Mutating an antibody Fv against a Frankia anti-sigma factor antagonist

The target was an anti-sigma factor antagonist from Frankia: MEPSVRVEVIGREAIVVHPVGDIDYSSLDPLREALLDARVAGVRDIVVDLAQVSFLDSQGLAVILFAHQRQRSAGGRLALRNLNEDAYRLLHVTNLTSVIEVDHGSAAAASGLATRRGA

The starting Fv, numbered sequentially along each chain, was: VH: QVQLQQSGAELVRPGTSVKVSCKASGYDFTEYFIQWIKQRPGQGLEWIGVIYPGDGDTDYNANFKGKATLTADKSSSIVYMQLSSLTSDDSAVYFCARSKGPFPYYPAYWGQGTTLTVSS VL: DVVMTQTPLSLPVSLGDQASISCSSSQSFDLDDGFYYLHWYLQKPGQSPKLLIYKNSKRASGVPDRFSGSGSGTYFTLKISRVEAEDLGVYFCSQGGGNTITFGGGTKLEIK

The two are predicted to dock like this:
């Protein structure tokens, strides 16, 4: 699955960001740019929906953490949605489960996602 | 393909109003911002404002508040710009444009322009 | 308000020359990784502006690689490595974000 990012505009102050495929050091730029574009546009509320993410490493998570900190500083928020089991584990080992809001919606249904680099 | 087709040239009298249209095609009209830019003859580009056709929300350059009003008709995929209380300073070419992505900050697809001449 | 200042106002060249156009901004949009929202447009006579370079250094679709953008902080440059006749026209820089878009005053690239 090739890396890409789809942005769903909910309104002027709210978006859902849908990364697709692997998010690692070599492929994180589309996600970084979408989150940066949201900041430049003045978006306050961001949801990052991981339903179509096949792999997420610590570098991809760092991009999300920076965006979370930016939103909080501006009086807004960033939340994650649809984490698979491996993404939950990554948040746990990096001590971010208490820092970044997590929506537990259909995350359990995504338990079959493969974790590997590349497409 | 993204296309923006603007209404034709206008010759109008001072003190009146005019309404310029911009018909969008080739993409989901409700998902992208439309911007308007003014260019007087031999001069640079001046941003007028932006509309989000999905909900009709607008924002304007302070210099155009009270001068320009942007509206959108979702059923026809047309954005309108109304200019009021026209003076000779309003004589210009007006462009509608859509940004490359869903955010409004760098217009990439431009209409052909509408020439407005305000003449007594 | 961000003010964009372009130099020169007019740039006469011979075909095949390298050309360099500068844009300075009254504020830096300093992002953690040095990312800058500065864009370049070309407007040929009688035509709408055409996006050349976006986000400082990214070429728009169909733009030849003889065009390059660079810069940081408050100072940015567009370079054309070998000017061709189709490159003649007026170049604008712009900076934009949530509330406004600001254009530079333009640089006319013309034949000596």
């Amino acid at each position: 699955m090739e890396p890409s990012v789809r942005v769903e505009v909910i309104g002027r102050e709210a978006i859902v960001v849908h990364p697709v495929g692997d998010i690692d050091y070599s492929s994180l730029d589309p996600l970084r740019e979408a989150l940066l574009d949201a900041r430049v546009a003045g978006v306050r509320d961001i949801v990052v929906d991981l339903a179509q993410v096949s792999f997420l490493d610590s570098q991809g998570l760092a991009v999300i953490l920076f965006a979370h900190q930016r939103q909080r500083s501006a009086g807004g928020r960033l939340a994650l949605r649809n984490l698979n089991e491996d993404a939950y584990r990554l948040l746990h080992v990096t001590n971010l489960t208490s820092v970044i809001e997590v929506d537990h919606g259909s995350a359990a249904a995504a338990s079959g996602l493969a974790t590997r680099r590349g497409a | 393909q993204v296309q923006l087709q603007q209404s034709g040239a206008e010759l109008v009298r001072p003190g009146t109003s005019v309404k310029v249209s911009c018909k969008a095609s080739g993409y989901d009209f409700t998902e992208y911002f439309i911007q308007w830019i003014k260019q007087r003859p031999g001069q640079g580009l001046e941003w007028i404002g932006v509309i989000y056709p999905g909900d009709g929300d607008t924002d304007y350059n302070a210099n155009f508040k009270g001068k320009a009003t942007l509206t959108a008709d979702k059923s026809s995929s047309i954005v309108y710009m109304q200019l009021s209380s026209l003076t000779s300073d309003d004589s210009a070419v007006y462009f509608c444009a859509r940004s490359k992505g869903p955010f409004p900050y760098y217009p990439a697809y431009w209409g052909q322009g509408t020439t407005l001449t305000v003449s007594s | 308000d961000v003010v964009m200042t372009q130099t020169p106002l007019s740039l006469p060249v011979s075909l095949g020359d390298q050309a360099s156009i500068s844009c300075s901004s009254s504020q830096s949009f300093d992002l953690d990784d040095g990312f800058y929202y500065l864009h370049w447009y070309l407007q040929k006579p009688g035509q709408s502006p055409k996006l050349l370079i976006y986000k400082n250094s990214k070429r728009a679709s169909g733009v030849p690689d003889r065009f390059s953008g660079s810069g940081s902080g408050t100072y940015f440059t567009l370079k054309i490595s070998r000017v061709e006749a189709e490159d003649l026209g007026v170049y604008f820089c712009s900076q934009g974000g949530g509330n406004t878009i600001t254009f530079g005053g333009g640089t006319k690239l013309e034949i000596k």

Every structure and change in binding described here was predicted, and none was measured.

1. The first variant put arginine in place of heavy-chain Asp59, methionine in place of light-chain Phe29 and arginine in place of light-chain Lys55. Asp59 had grazed target Arg12, Phe29 had no stable contact, and Lys55 had formed salt bridges with target Glu33 and Asp37. Predicted affinity decreased, so the starting sequence remained the working design. No reliable pose emerged to explain why.

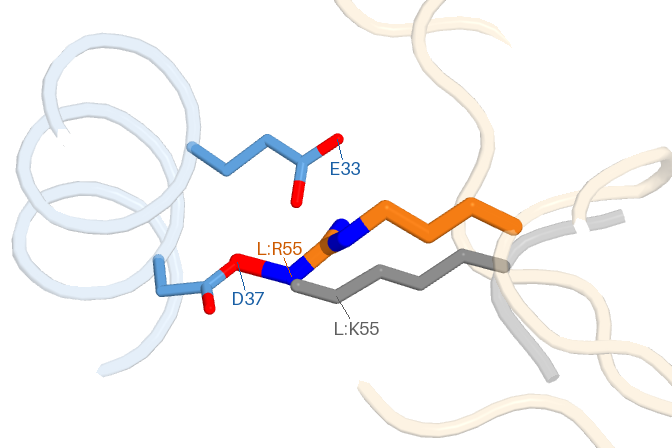
Arginine (orange) in place of light-chain Lys55 (gray), with target Glu33 and Asp37 (blue). The close-ups each come from a single predicted structure, whose polar contacts are dashed; some don't hold up in repeat predictions, and the text doesn't count them.

2. Next came isoleucine in place of heavy-chain Tyr52, serine in place of light-chain Phe29, and tryptophan in place of both light-chain Asp33 and Phe35. Tyr52 had rested on target Val9, and Phe35 on target Leu36, which Asp33 brushed. The variant was predicted to bind more weakly and was dropped. Its placement was too uncertain to suggest a cause.

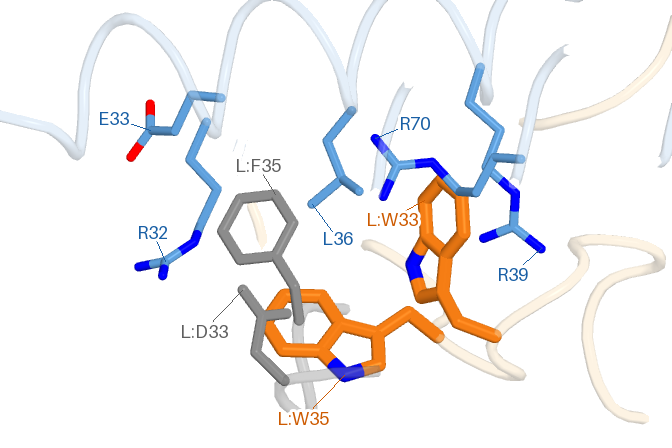
Tryptophans in place of light-chain Asp33 and Phe35, overlaid on the earlier pose, with target Arg32, Glu33 and Leu36.

3. The heavy chain took tryptophan in place of Thr58 and arginine in place of Tyr105; the light chain, glutamine in place of Asp33 and arginine in place of Phe35. Thr58's backbone had hydrogen-bonded to target Arg12, Tyr105 had grazed target Val40, and the light-chain pair had bordered target Leu36. The result was a predicted loss, with no dependable structure to interpret, and nothing was kept.

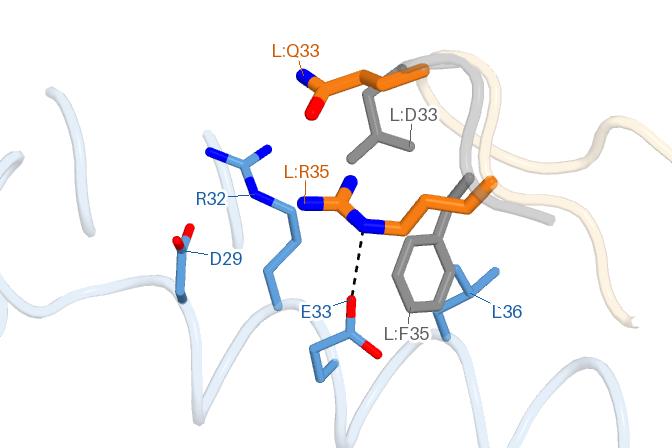
Arginine and glutamine in place of light-chain Phe35 and Asp33, with target Arg32, Glu33 and Leu36.

4. This variant had leucine in place of heavy-chain Phe103, tyrosine in place of light-chain Leu31 and leucine in place of light-chain Asn56. Phe103 had lain against target Ile15, Asp37, Ala38 and Ala41, and Leu31 against target Leu36; Asn56 had no lasting contact. Predicted affinity increased, making this the working design. Leu103 kept those contacts except Asp37, Tyr31 spanned target Leu36 and Val40, and Leu56 stayed unengaged. Heavy-chain Phe33 and Tyr52 gained target Arg12 and Gly11, respectively. Broader nonpolar coverage may have helped, though no mutation was tested alone.

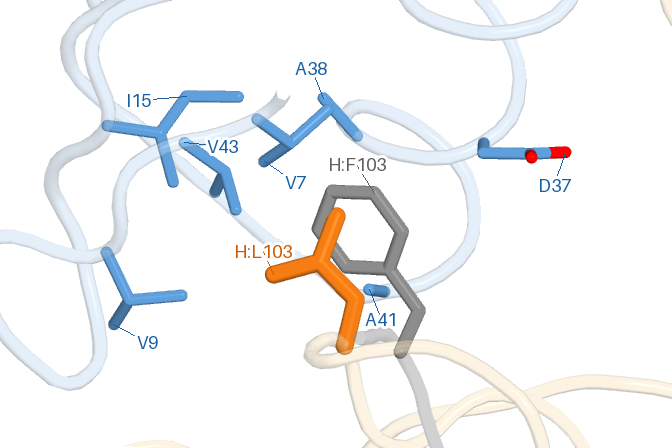
Leucine in place of heavy-chain Phe103, with target Ile15, Asp37, Ala38 and Ala41.

5. Tyrosine in place of heavy-chain Phe33 and arginine in place of heavy-chain Leu103 accompanied histidine in place of light-chain Lys55 and valine in place of light-chain Gly97. On the target, Phe33 had touched Val9 and Arg12, Leu103 the Ile15 patch, and Lys55 Glu33 and Asp37, while Gly97 skimmed Val40 and Ala41. Predicted binding was far weaker, and the working design stood. The pose was unresolved, but placing charge in a nonpolar patch and weakening salt bridges were plausible costs.

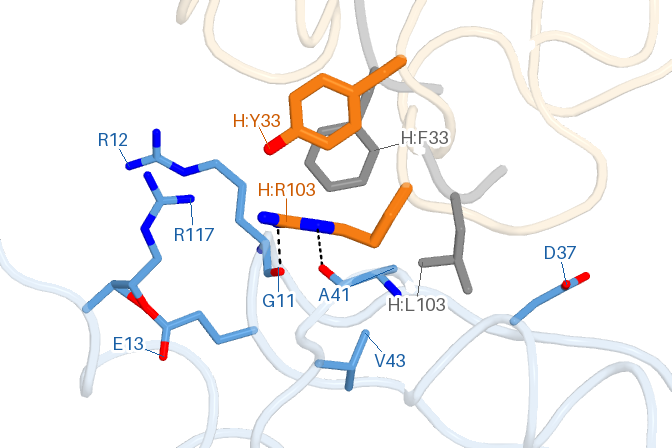
Arginine and tyrosine in place of heavy-chain Leu103 and Phe33, with target Arg12, Asp37 and Ala41.

6. Then came isoleucine in place of heavy-chain Pro102, leucine in place of light-chain Asp32 and glutamate in place of light-chain Gly97. Pro102 had contacted target Val7 and Val9, Asp32 target Leu36 and Phe66, and Gly97 very little. Predicted affinity hardly moved, and the variant was set aside. Glu97 formed a salt bridge with target Arg39, perhaps offset by the poorer packing of Ile102 and Leu32.

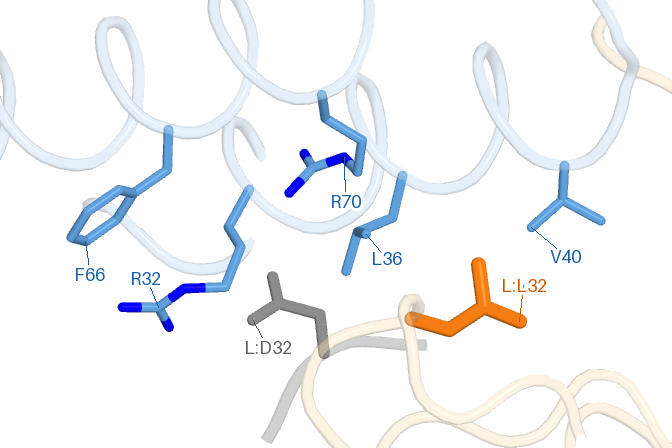
Leucine in place of light-chain Asp32, with target Leu36, Val40 and Phe66.

7. The heavy chain received leucine in place of Glu31, alanine in place of Val50 and arginine in place of Tyr52. Only Tyr52 had made substantial contact, with target Val9 and Gly11. Predicted binding was about the same, and nothing was adopted. Arg52 merely brushed the target and heavy-chain Phe33 lost its packing, so the contacts did not explain the tolerance.

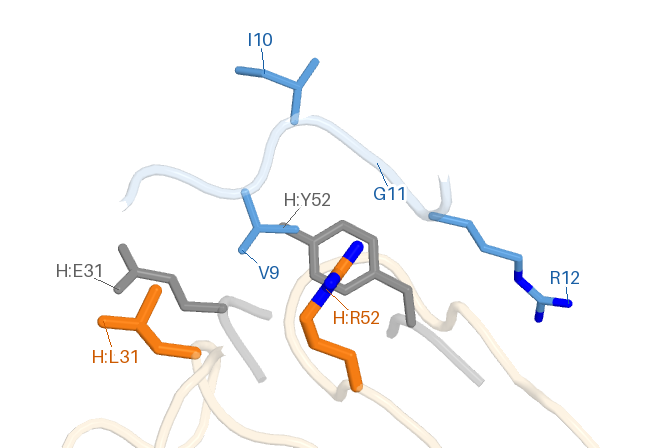
Arginine and leucine in place of heavy-chain Tyr52 and Glu31, with target Val9, Gly11 and Arg12.

8. Glutamate in place of heavy-chain Asp59 joined three light-chain mutations: leucine in place of Phe35, threonine in place of Tyr37 and serine in place of Gly97. Asp59 had paired with target Arg12, and Phe35 had covered target Arg32 and Leu36. Tyr37 had hydrogen-bonded to target Asp37 while touching Leu36 and Val40. There was no clear predicted change, so the working design stayed. Glu59 preserved the salt bridge, Leu35 disengaged and Thr37 held only Val40. New packing between heavy-chain Leu103 and target Asp37 may have partly compensated.

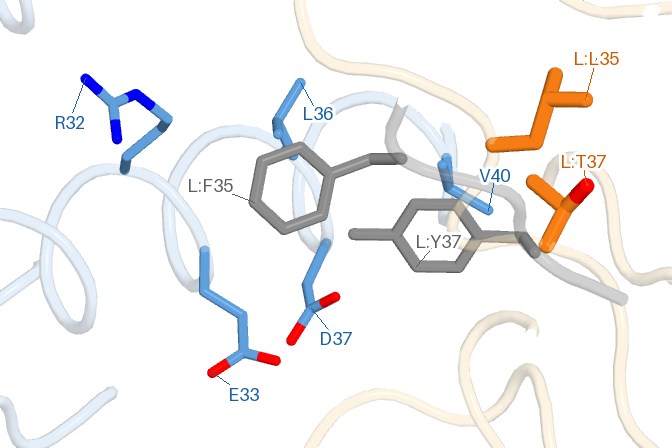
Threonine and leucine in place of light-chain Tyr37 and Phe35, with target Leu36, Asp37 and Val40.

9. This variant carried threonine in place of heavy-chain Phe33, tryptophan in place of light-chain Asp32 and methionine in place of light-chain Gly98. Phe33 had met target Val9 and Arg12, Asp32 had met target Leu36 and Phe66, and Gly98 had skimmed target Arg12, Val40 and Ala41. Predicted affinity decreased, and it was discarded. Without a trustworthy pose, losing the Phe33 ring was only one possible cause.

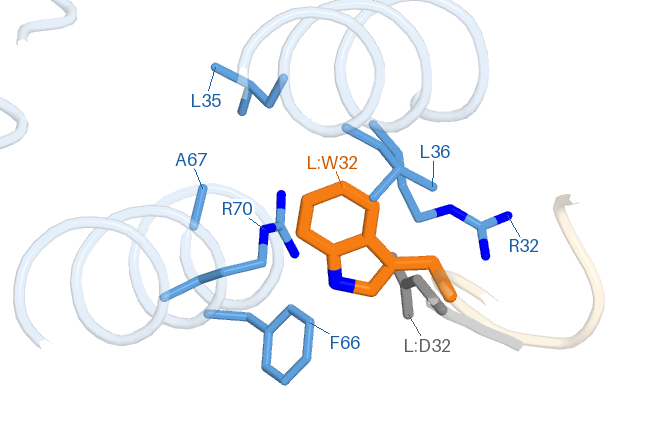
Tryptophan in place of light-chain Asp32, overlaid on the earlier pose, with target Leu36, Phe66 and Arg70.

10. Tryptophan went in place of heavy-chain Phe33, leucine in place of light-chain Asp32 and tyrosine in place of light-chain Phe35. The first had leaned on target Val9 and Arg12, and the others had shared target Leu36. A large predicted loss left the working design unchanged. No pose was dependable, though crowding at heavy-chain position 33 was conceivable.

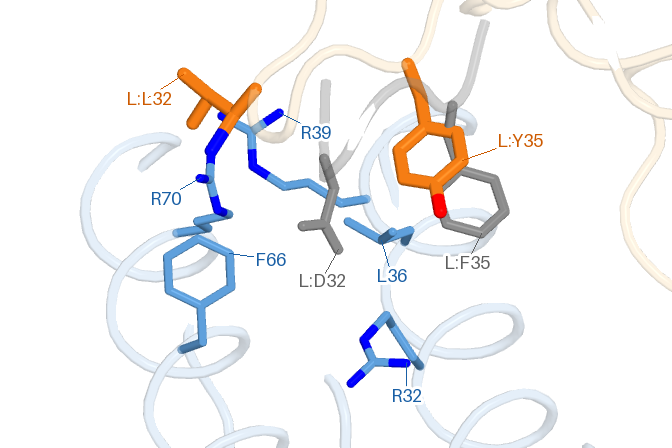
Tyrosine and leucine in place of light-chain Phe35 and Asp32, with target Arg32, Leu36 and Phe66.

11. Glutamine in place of heavy-chain Asp57 came with, in the light chain, glutamate in place of Asp32, histidine in place of Lys55 and methionine in place of Gly97. On the target, Asp57 had touched Arg12, Asp32 Leu36 and Phe66, and Lys55 Glu33 and Asp37. The variant was predicted to bind far more weakly and was dropped. It could not be placed reliably, but histidine, being mostly neutral, probably suited the acidic pair poorly.

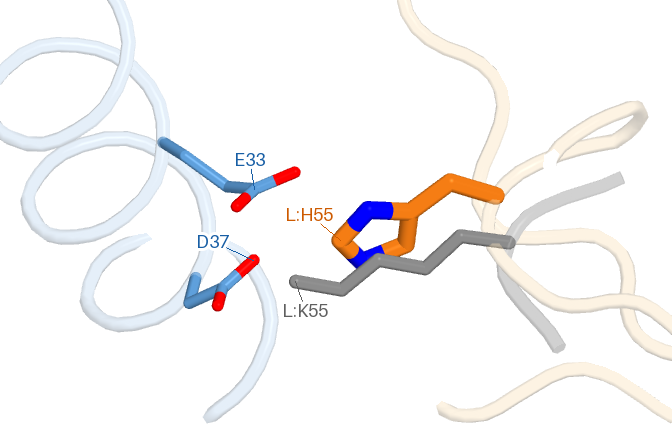
Histidine in place of light-chain Lys55, with target Glu33 and Asp37.

12. Leucine in place of heavy-chain Tyr105 was paired with glutamate in place of light-chain Asp32. Tyr105 had hydrogen-bonded to target Asp37, and Asp32 had sat against target Leu36 and Phe66. Predicted binding was far stronger, and this became the working design. Leu105 covered target Asp37, Val40 and Ala41, while Glu32 added salt bridges to target Arg32 and Arg70. Heavy-chain Asp57, Leu103 and Pro104 also gained contacts. Leucine's nonpolar fit and glutamate's longer reach may both have contributed, although the same glutamate had not rescued variant 11.

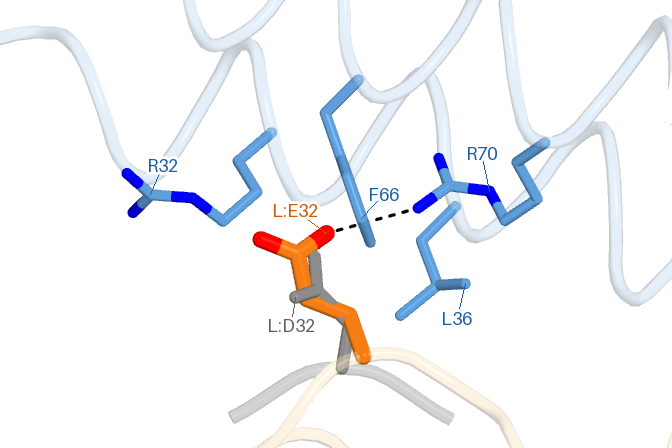
Glutamate in place of light-chain Asp32, with target Arg32, Leu36, Phe66 and Arg70.

13. The light chain took phenylalanine in place of Tyr31, which had touched target Leu36 and Val40, and leucine in place of Phe35, which had touched target Arg32 and Leu36. Predicted affinity held about level, and neither was kept. Phe31 added target Arg39 while Leu35 gave up Arg32, possibly an even trade.

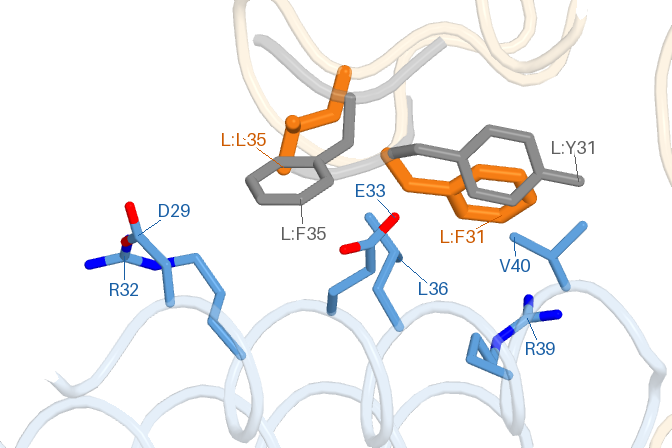
Phenylalanine and leucine in place of light-chain Tyr31 and Phe35, with target Arg32, Leu36, Arg39 and Val40.

14. The heavy chain had glycine in place of Lys100 and leucine in place of Pro102; the light chain, tyrosine in place of Phe35 and arginine in place of Lys58. Lys100 had lacked stable contact, Pro102 had met target Val7, Phe35 had covered target Arg32 and Leu36, and Lys58 had paired with target Glu33. A predicted gain made this the working design. Tyr35 extended to Glu33 and Arg58 kept the salt bridge, whereas Gly100 and Leu102 made little or no contact and heavy-chain Tyr52 lost a hydrogen bond to target Val9's backbone. Fuller coverage of Glu33 may have helped, but Tyr35 had also appeared in variant 10 and could not be credited alone.

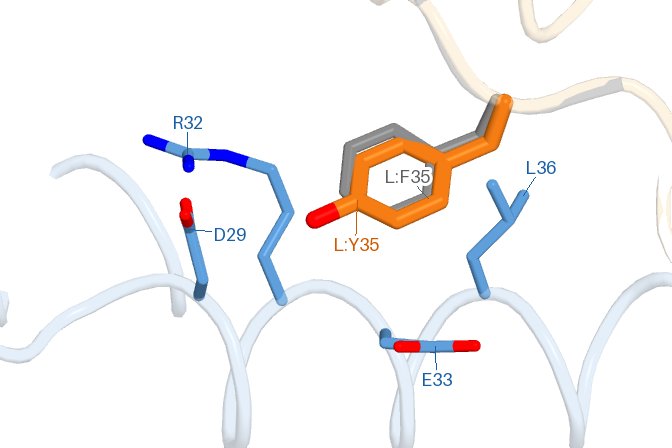
Tyrosine in place of light-chain Phe35, with target Arg32, Glu33 and Leu36.

15. Aspartate in place of heavy-chain Val50 and histidine in place of heavy-chain Leu105 joined histidine in place of light-chain Tyr35 and tryptophan in place of light-chain Asn99. Val50 and Asn99 had grazed target Arg12, while Leu105 and Tyr35 had lined the target helix between Arg32 and Ala41. Predicted binding was weaker, so nothing carried forward. Asp50 formed a salt bridge with Arg12 and Trp99 reached target Ala41 and Val43. However, the pose shifted, His35 held only target Leu36, and heavy-chain Phe33 and Asp57 lost packing against Arg12, which perhaps outweighed the additions.

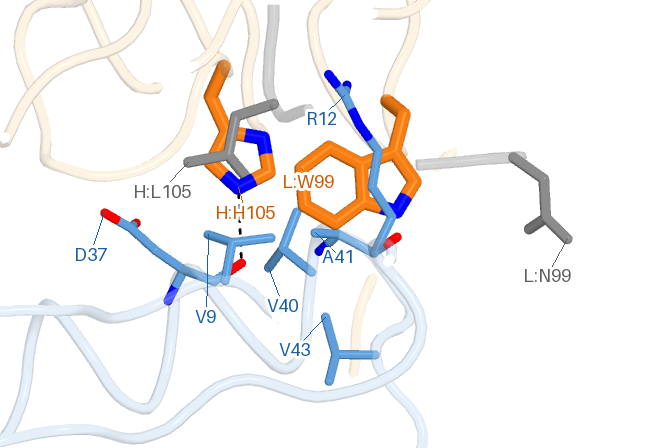
Histidine in place of heavy-chain Leu105 and tryptophan in place of light-chain Asn99, with target Arg12, Asp37 and Ala41.

16. The heavy chain received alanine in place of Pro104 and leucine in place of Pro107; the light chain, isoleucine in place of Tyr35 and tryptophan in place of Gly97. Pro104 had rested on target Ala41, and Tyr35 on target Arg32, Glu33 and Leu36; the others had touched little or nothing. Predicted affinity decreased sharply, and the working design stood. Ala104 loosened from Ala41 and Ile35 lost Arg32. These modest changes hardly explained so large a loss, though removing two prolines might have made the loop more flexible.

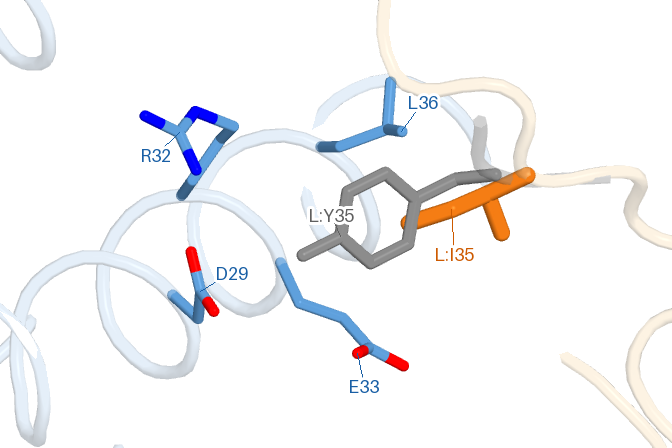
Isoleucine in place of light-chain Tyr35, with target Arg32, Glu33 and Leu36.

17. Leucine went in place of heavy-chain Val50, which had brushed target Arg12, and methionine in place of light-chain Asp33, which had no regular partner. Predicted binding was essentially unchanged, and neither was retained. Leu50 settled against Arg12 and Met33 stayed unengaged, apparently adding too little to matter.

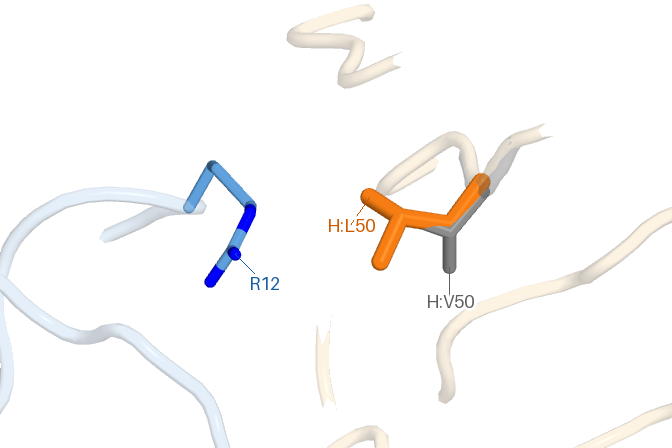
Leucine in place of heavy-chain Val50, with target Arg12.

The best design was variant 14, which included the mutations of variants 4 and 12 and was predicted to bind far more tightly than the start: VH: QVQLQQSGAELVRPGTSVKVSCKASGYDFTEYFIQWIKQRPGQGLEWIGVIYPGDGDTDYNANFKGKATLTADKSSSIVYMQLSSLTSDDSAVYFCARSGGLLPLYPAYWGQGTTLTVSS VL: DVVMTQTPLSLPVSLGDQASISCSSSQSFDYEDGYYYLHWYLQKPGQSPKLLIYKLSRRASGVPDRFSGSGSGTYFTLKISRVEAEDLGVYFCSQGGGNTITFGGGTKLEIK

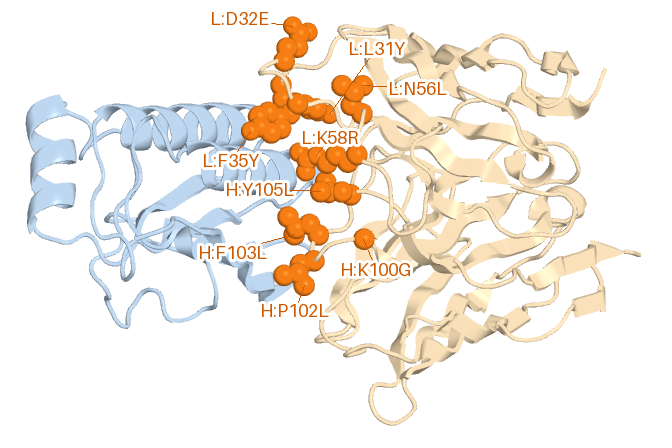
The whole final complex, with the target pale blue, the binder pale orange and side chains that differ from the start as orange spheres.

The predictions favored nonpolar coverage of the target helix from Leu36 to Ala41. Heavy-chain Leu103, Pro104 and Leu105 supplied aliphatic surfaces, and light-chain Tyr31, Tyr35 and Tyr37 supplied rings, although smaller residues at light-chain 35 and 37 were sometimes tolerated. Heavy-chain Phe33 and Tyr52 covered target Val9, while the acidic heavy-chain Asp57 and Asp59 held target Arg12.

They also favored positive light-chain residues, Lys55 and Arg58, opposite the target's acidic Glu33 and Asp37 patch. Light-chain Glu32 reached target Arg32 and Arg70 in the largest predicted gain, though those salt bridges were not among the final model's main contacts.

They disfavored every variant that replaced heavy-chain Phe33 or light-chain Lys55, along with those that put arginine at heavy-chain 103 or 105 or removed heavy-chain Pro104 and Pro107. Because mutations always came in groups, each of these preferences remained an inference.